The target is a protease inhibitor I42 family protein from Leptothrix ochracea.

Target sequence: METIRAPDSVVLNVGATWAVALPANPTTGYRWELLPIDPPLVHQVGDAVFEPTSSEPHRVGAGGMERFFLQADAPGHVTLQWVYRRSWEHHTEPAETWQVVLRVQP

Starting minibinder: GMRELRERLINAMLRFNRVMERVMEDLSDEHIVRMLLAYAEVMGLLYEFRRRVKRDPELSDEEREELLEEIGEDIENIREIFEEFREAVRRR

Predicted starting complex, target first:
């Protein structure tokens, strides 16, 4: 299951893998950061991956999607939060935020 | 070709951001040298990419101008990050 800047809530079964794609442009130094998950009902699988939006050979700065992969570990409800910022500016107001309420079923 | 250059450039940009992240966490001489090398690589690829867009006969004038403007913005973004790094080194 994959979500592209998606809905307010998502339902998963325990063990399910879920992917999130968020618009990003790495030439600006900004990247999405998934904040600590509490309660830890899901975990991130591997590092986030950047995929350019266009395959056009002449276009580099069009941006793309930063993909996060998660796996559900335990049933319950949790809110996942992402911030879009430069990691070296970790105490500044993020340029953008996104969150989703996750419901994990047995 | 142009596809391969684009791929190298995207990867160089991603690497540049990771190197910047590390040097801003620890301003050691080793990390500073890695930042200088990463900057030279990404700028060299950006300049080569710009040159190829300028010379490509298959592009319309409108397409070329749009792409050159985007490349210019990319160059300025990388320069701004590098200036932030230079300022941090100056204060070290």
């Amino acid at each position: 299951m994959e979500t592209i800047r998606a809905p307010d809530s998502v339902v998963l079964n325990v063990g399910a893998t879920w992917a999130v794609a968020l618009p990003a442009n790495p030439t600006t130094g900004y990247r999405w950061e998934l904040l600590p998950i509490d309660p830890p009902l899901v975990h991130q699988v591997g590092d986030a991956v950047f995929e350019p939006t266009s395959s056009e050979p002449h276009r580099v700065g069009a941006g793309g999607m930063e993909r996060f992969f998660l796996q559900a570990d335990a049933p319950g409800h949790v809110t996942l939060q992402w911030v879009y910022r430069r990691s070296w500016e970790h105490h500044t107001e993020p340029a953008e935020t996104w969150q989703v309420v996750l419901r994990v079923q047995p | 070709g142009m596809r391969e250059l684009r791929e190298r450039l995207i990867n160089a940009m991603l690497r540049f951001n990771r190197v910047m992240e590390r040097v801003m966490e620890d301003l050691s001489d080793e990390h500073i040298v890695r930042m200088l090398l990463a900057y030279a690589e990404v700028m060299g690829l950006l300049y080569e990419f710009r040159r190829r867009v300028k010379r490509d006969p298959e592009l319309s004038d409108e397409e070329r101008e749009e792409l050159l403007e985007e490349i210019g913005e990319d160059i300025e973004n990388i320069r701004e990050i590098f200036e932030e790094f230079r300022e941090a080194v100056r204060r070290r």

All structures and binding effects described here are computed, and none has been measured.

## Trial 1: E84I

In the binder's third helix, Glu84 hydrogen-bonds to target Trp88 but sits near the negative charge of target Glu89. Changing it to isoleucine is expected to help.

Ile84 only grazes those two residues, and binder Glu21 loses its hydrogen bond to target Ser87. Relief from charge repulsion probably outweighs the lost bonds. This variant becomes the parent, the design on which further changes are made and judged.

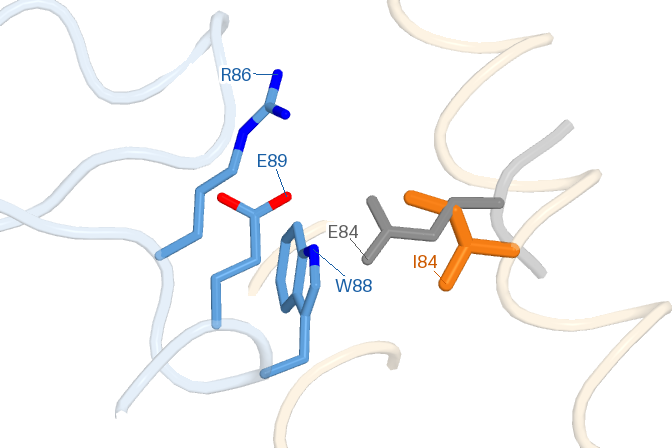
E84I beside target Arg86, Trp88 and Glu89, with the old side chain gray, the new one orange and the target's residues blue. Only one of the repeated predictions is pictured each time, with dashes for its possible hydrogen bonds; only those that persist from model to model count as bonds in the text.

## Trial 2: M13A and I81V

Binder Met13, in the first helix, lies against target Thr27 and Val60, while Ile81, in the third, meets target Trp88. Shrinking both is expected to help, and the pair is carried forward.

Ala13 touches target Pro26 and Thr27, and Val81 keeps the tryptophan contact. Binder Ile10 and Leu67 gain contacts with target Phe50 and Val60, respectively. Smaller side chains may let the helices settle more comfortably, though neither change can be credited alone.

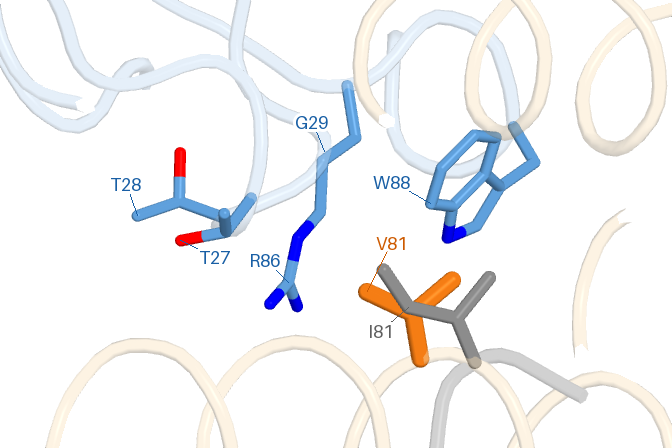
I81V with target Thr27, Thr28 and Trp88.

## Trial 3: L9F

Leu9, in the binder's first helix, just brushes target Ala62. Phenylalanine here is expected to hurt badly.

No reliable bound arrangement emerges, so there are no new contacts to interpret. The ring may lack room among the side chains that surround it in this parent.

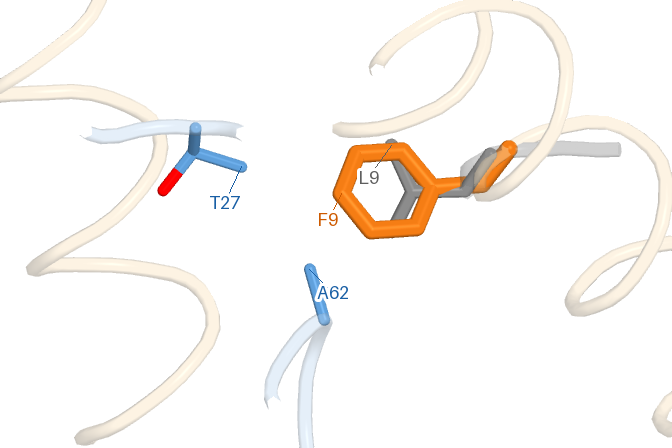
L9F overlaid on the parent's pose, near target Thr27 and Ala62.

## Trial 4: L14F and M20K

Both changes fall in the binder's first helix, where Leu14 rests on target Pro26 and Phe50, and Met20 on target Trp88. Together they are expected to hurt severely.

The variant cannot be placed on the target with confidence. Putting a charge into the hydrophobic tryptophan contact is a plausible cause, but this trial cannot separate that from the larger ring at position 14.

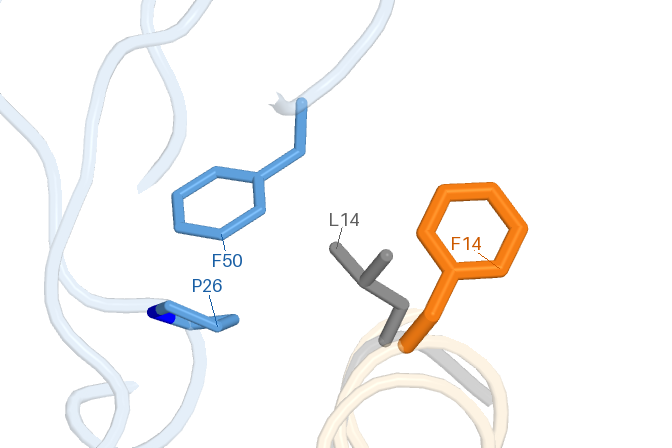
L14F overlaid on the parent's pose, with target Pro26 and Phe50.

## Trial 5: I78F

Binder Ile78 contacts target Thr27 from the third helix. The change to phenylalanine is expected to hurt a great deal.

Phe78 reaches only the same threonine, while binder Ala13 loses target Pro26 and binder Leu67 loses target Val60. Several contacts of the starting design return, suggesting that the extra bulk undoes the fit reached in trial 2.

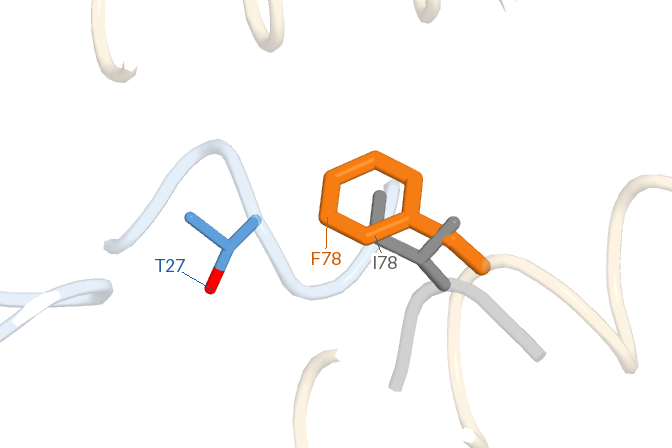
I78F next to target Thr27.

## Trial 6: I10V and E21Q

In the binder's first helix, Ile10 touches target Phe50, Pro52 and Ala62. Binder Glu21 forms a salt bridge with target Arg31 and lies against Ser87 and Trp88. The two changes are expected to make little difference, and the parent stays.

Val10 retains only Phe50, and Gln21 only Ser87. The lost contacts may be worth little, as is often true of salt bridges that compete with water.

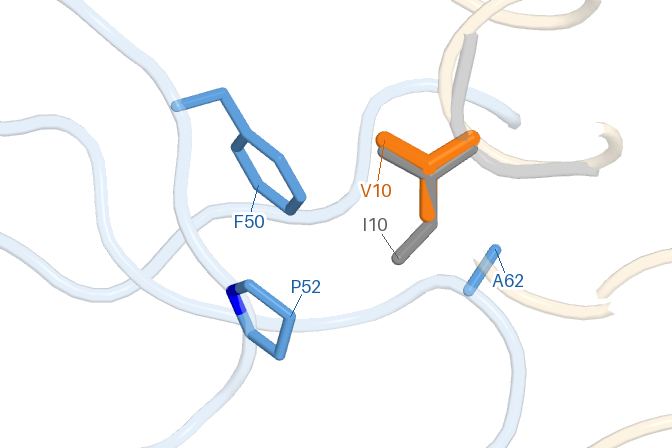
I10V with target Phe50, Pro52 and Ala62.

## Trial 7: M2F and V81Q

Met2, at the start of the binder, has no lasting target contact in this parent, while binder Val81 leans on target Trp88. This pair is expected to hurt greatly.

Phe2 reaches target Pro57 and His58. Gln81 leaves the tryptophan, touching target Thr28 and hydrogen-bonding to the Thr27 backbone. These additions may not repay the cost of burying a polar amide in a hydrophobic spot, although either change could be responsible.

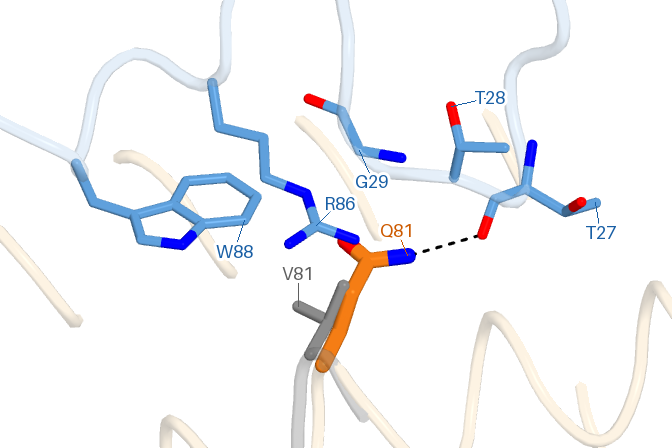
V81Q among target Thr27, Thr28 and Trp88.

## Trial 8: L9I

Binder Leu9, with its faint contact to target Ala62, now becomes isoleucine. The change is expected neither to help nor to hurt, and it is not kept.

Ile9 touches Ala62 just as lightly, and a few contacts elsewhere slip away. In this parent, an aliphatic residue of the same size seems easier to accommodate than a ring.

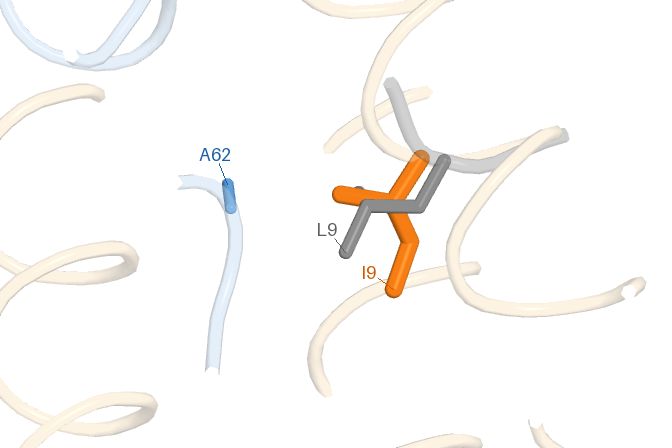
L9I beside target Ala62.

## Trial 9: M2Q and R6L

Binder Met2 has no steady partner, but nearby Arg6 hydrogen-bonds to the backbone of target Val60 and Gly61. Replacing them with glutamine and leucine is expected to hurt.

Gln2 stays unengaged, and Leu6 rests against Val60 without those bonds. Binder Ile10 also loses target Pro52. The likelier cost is the missing arginine, whose hydrogen-bond donors suit the exposed carbonyls of a loop.

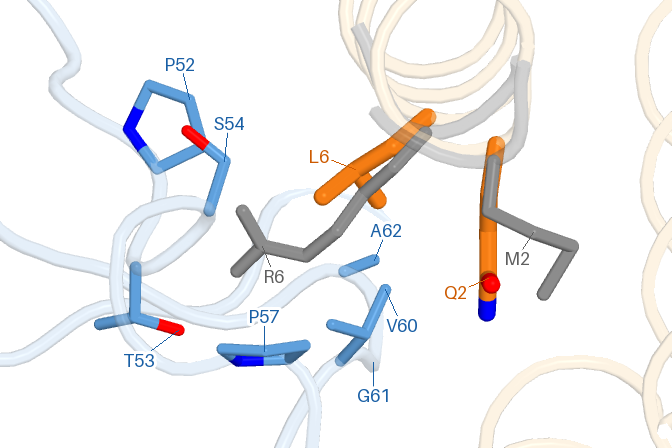
R6L and M2Q with target Pro52, Pro57, Val60 and Gly61.

## Trial 10: R6Y and E70I

Binder Arg6 holds the backbone of target Val60 and Gly61, and binder Glu70 bonds to the Gly61 backbone from the third helix. Changing both is expected to hurt heavily.

Tyr6 lies against target Pro52, Val60 and Gly61, and Ile70 against Ala62, but neither hydrogen-bonds to the loop. Nonpolar contact appears to be a poor substitute for satisfying this stretch of backbone.

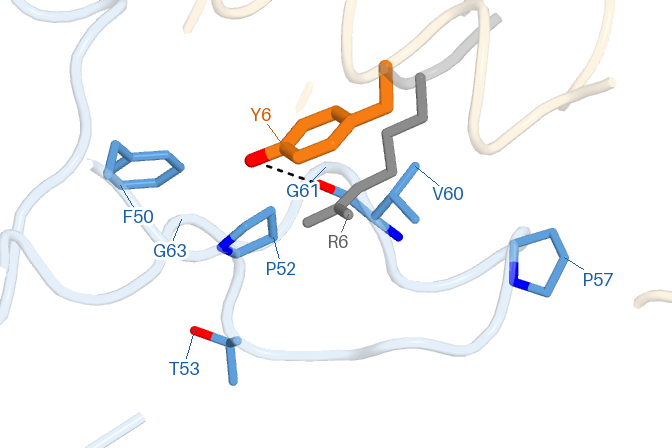
R6Y near target Pro52, Val60 and Gly61.

## Trial 11: M35L and F49M

In the binder's second helix, Met35 makes no persistent target contact and Phe49 skims target Val60 and Gly61. These changes are expected to help, and both enter the parent.

Met49 makes fuller contact with Val60, while Leu35 remains off the interface. Binder Met2 now also meets Val60, and binder Arg6 trades its backbone bond at Val60 for one at target Thr53. Flexible methionine may fit around the valine better than a rigid ring does, though Leu35 could contribute through the binder's fold.

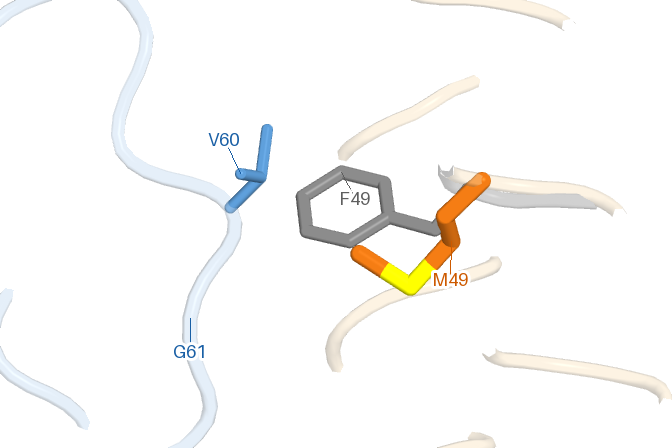
F49M beside target Val60 and Gly61.

## Trial 12: L9F, L14F and L67A

Three binder leucines change: Leu9 touches target Ala62, Leu14 touches target Pro26, and Leu67, in the third helix, touches target His58 and Val60. The combination is expected to help and becomes the parent.

Phe9 spans target Thr27 and Ala62, and Phe14 spans Pro26 and Phe50. Ala67 nearly withdraws, while binder Arg6 gains backbone bonds to target Arg59 and Val60.

L9F alone is strongly disfavored in trial 3, so its surroundings evidently matter. Trimming Leu67, or the earlier F49M, may make room for the ring, but no variant isolates either effect.

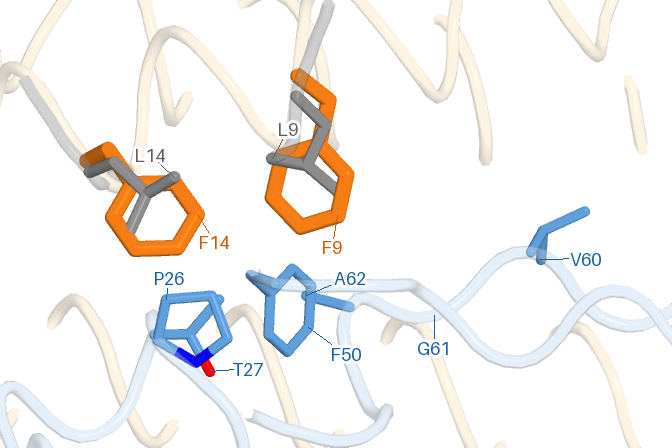
L9F and L14F with target Pro26, Thr27, Phe50 and Ala62.

## Trial 13: E21H and E70A

Binder Glu21 now touches only target Ser87. Binder Glu70 forms a salt bridge with target Arg59 and bonds to the backbone of Val60 and Gly61. Replacing both glutamates is expected to hurt.

His21 hydrogen-bonds to target Gly29, Arg31 and Ser87, but Ala70 hardly reaches its loop. Binder Asn17 and Arg6 also lose their backbone bonds to target Pro26 and Val60, respectively. The histidine's new network apparently fails to offset these losses.

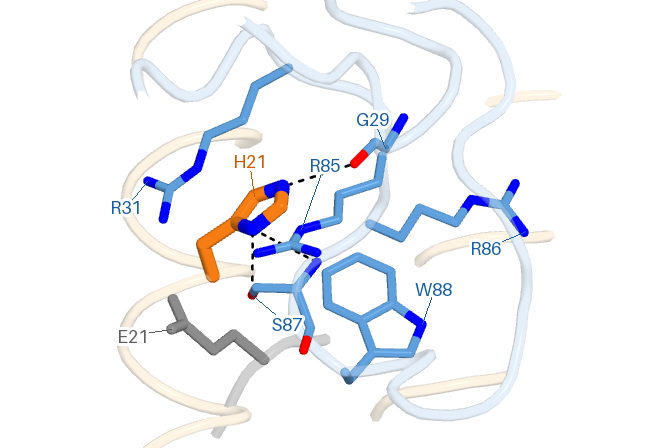
E21H among target Gly29, Arg31, Ser87 and Trp88.

## Trial 14: F9L and E70A

Binder Phe9, which contacts target Thr27 and Ala62, returns to leucine, and Glu70, bonded to target Arg59 through Gly61, again becomes alanine. The expected effect is about neutral, so the parent is retained.

Leu9 keeps Ala62, Ala70 grazes Gly61, and binder Ala13 regains target Pro26 and Thr27. Such adjustments may compensate for the missing glutamate. This points toward His21 as a liability in trial 13, although E70A is not tested alone.

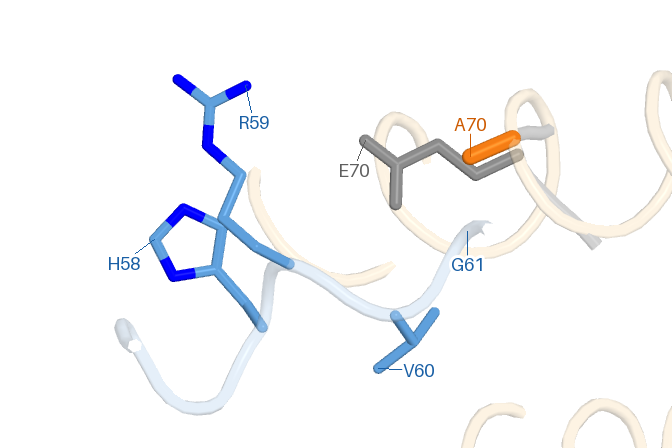
E70A beside target His58, Arg59, Val60 and Gly61.

## Trial 15: N77G and V81E

In the binder's third helix, Asn77 hydrogen-bonds to target Thr27 and touches Thr28, while Val81 meets target Thr28 and Trp88. These changes are expected to hurt sharply.

The prediction yields no trustworthy complex. Glycine removes a bonding side chain and tends to weaken helices, while glutamate puts a charge into a hydrophobic contact. Either could account for the result.

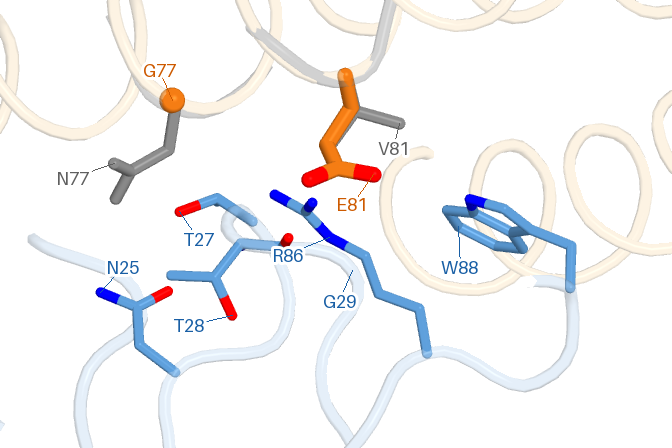
V81E and N77G overlaid on the parent's pose, near target Thr27, Thr28 and Trp88.

## Trial 16: N17I, E21Q and D74Y

Binder Asn17 bonds to the backbone of target Pro26, and binder Glu21 touches target Ser87. From the third helix, Asp74 hydrogen-bonds to target Asn25, Thr27 and the Ala62 backbone. Changing all three is expected to hurt considerably.

Ile17 trades its bond for contact with target Gly29 and Trp88, and Gln21 bonds to Ser87. Tyr74 keeps the Ala62 bond but loses those to Asn25 and Thr27, and binder Arg6 gives up part of its hold on the backbone. Losing short, well-placed polar groups is the probable cost.

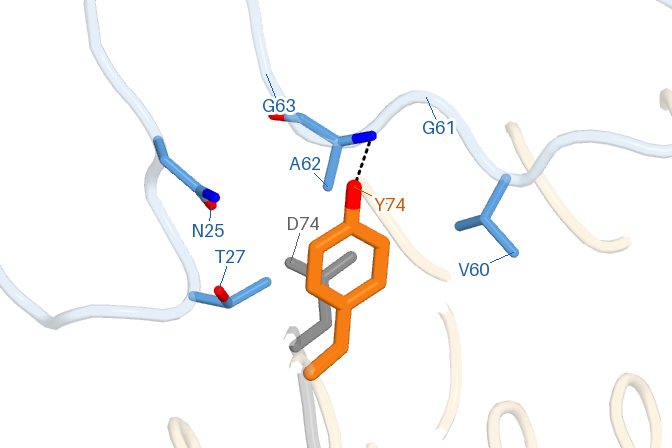
D74Y with target Asn25, Thr27, Val60 and Ala62.

## Trial 17: E21L and D74Y

Binder Asp74, which links target Asn25, Thr27 and Ala62, again becomes tyrosine, while Glu21, beside target Ser87, becomes leucine. This pair is also expected to hurt badly.

Leu21 adds contact with target Trp88. Tyr74 spreads over target Thr27 and Val60 through Ala62, again without the Asn25 and Thr27 bonds. As the change shared with trial 16, D74Y is the leading suspect, though it is never isolated.

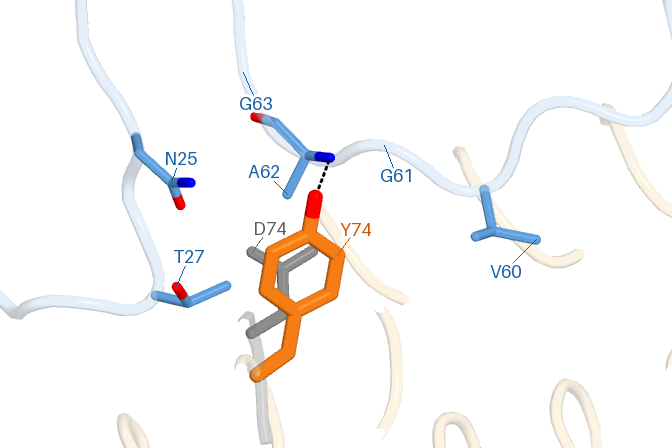
D74Y against target Asn25, Thr27, Gly61 and Ala62.

## Trial 18: M20K

Binder Met20 lies against target Trp88, and this time it alone changes to lysine. That is expected to hurt severely.

As in trial 4, no dependable binding pose is found. Methionine offers the tryptophan a nonpolar surface, whereas lysine would probably have to shed water from its charged tip. Since the parent accommodates Phe14, M20K may well explain the earlier result too.

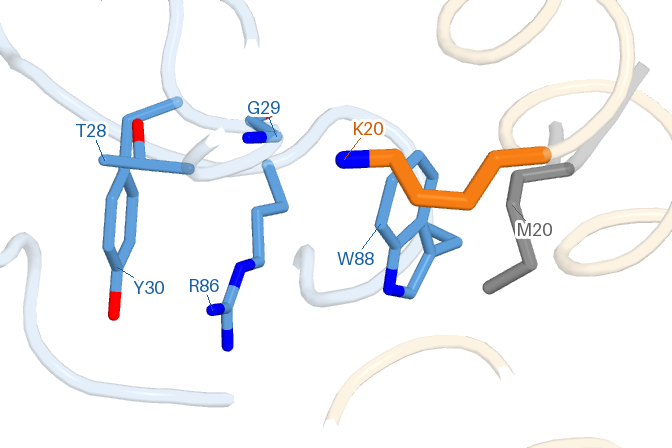
M20K overlaid on the parent's pose, near target Gly29, Arg86 and Trp88.

## What the predictions favor

The best design is the parent from trial 12, carrying L9F, M13A, L14F, M35L, F49M, L67A, I81V and E84I. Together, these changes are expected to help greatly relative to the start, and the interface is predicted with confidence.

Final sequence: GMRELRERFINAAFRFNRVMERVMEDLSDEHIVRLLLAYAEVMGLLYEMRRRVKRDPELSDEEREEALEEIGEDIENIREVFEIFREAVRRR

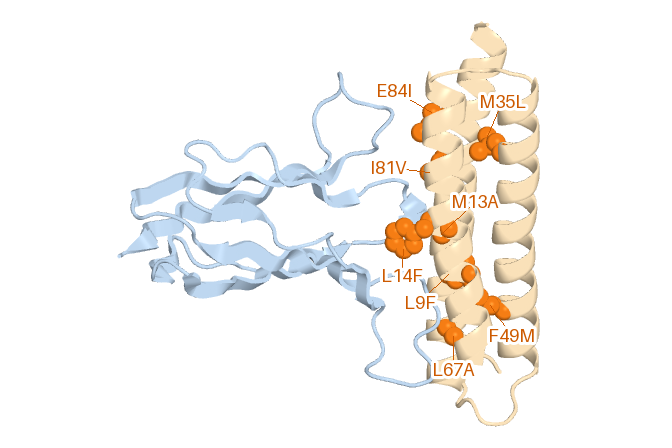
The whole final complex, with the target pale blue, the binder pale orange and side chains that differ from the start as orange spheres.

The predictions favor hydrophobic binder residues around target Trp88: methionines at 20 and 24 and a compact valine at 81, with uncharged isoleucine nearby at 84. Along target Pro26, Thr27, Phe50 and Ala62, they favor binder Phe9, Ile10 and Phe14, in combination with alanines at 13 and 67 and with Met49 against target Val60.

Where the target's loops expose polar groups, the preferred binder residues are hydrogen-bonding ones: Arg6 for the backbone around target Val60, Asn17 for the backbone of target Pro26, and Asp74 and Asn77 for target Thr27. This evidence comes from combined changes, and binder Glu70 looks more replaceable than its contacts suggest.

The predictions argue against lysine at binder position 20, phenylalanine at 78, and a ring at 9 without accompanying changes. Less directly, they disfavor polar or charged residues at 81, tyrosine at 74 and the loss of Arg6. Extra contacts alone are a poor guide: this target appears to want nonpolar side chains sized to fit and polar ones placed to satisfy its loops.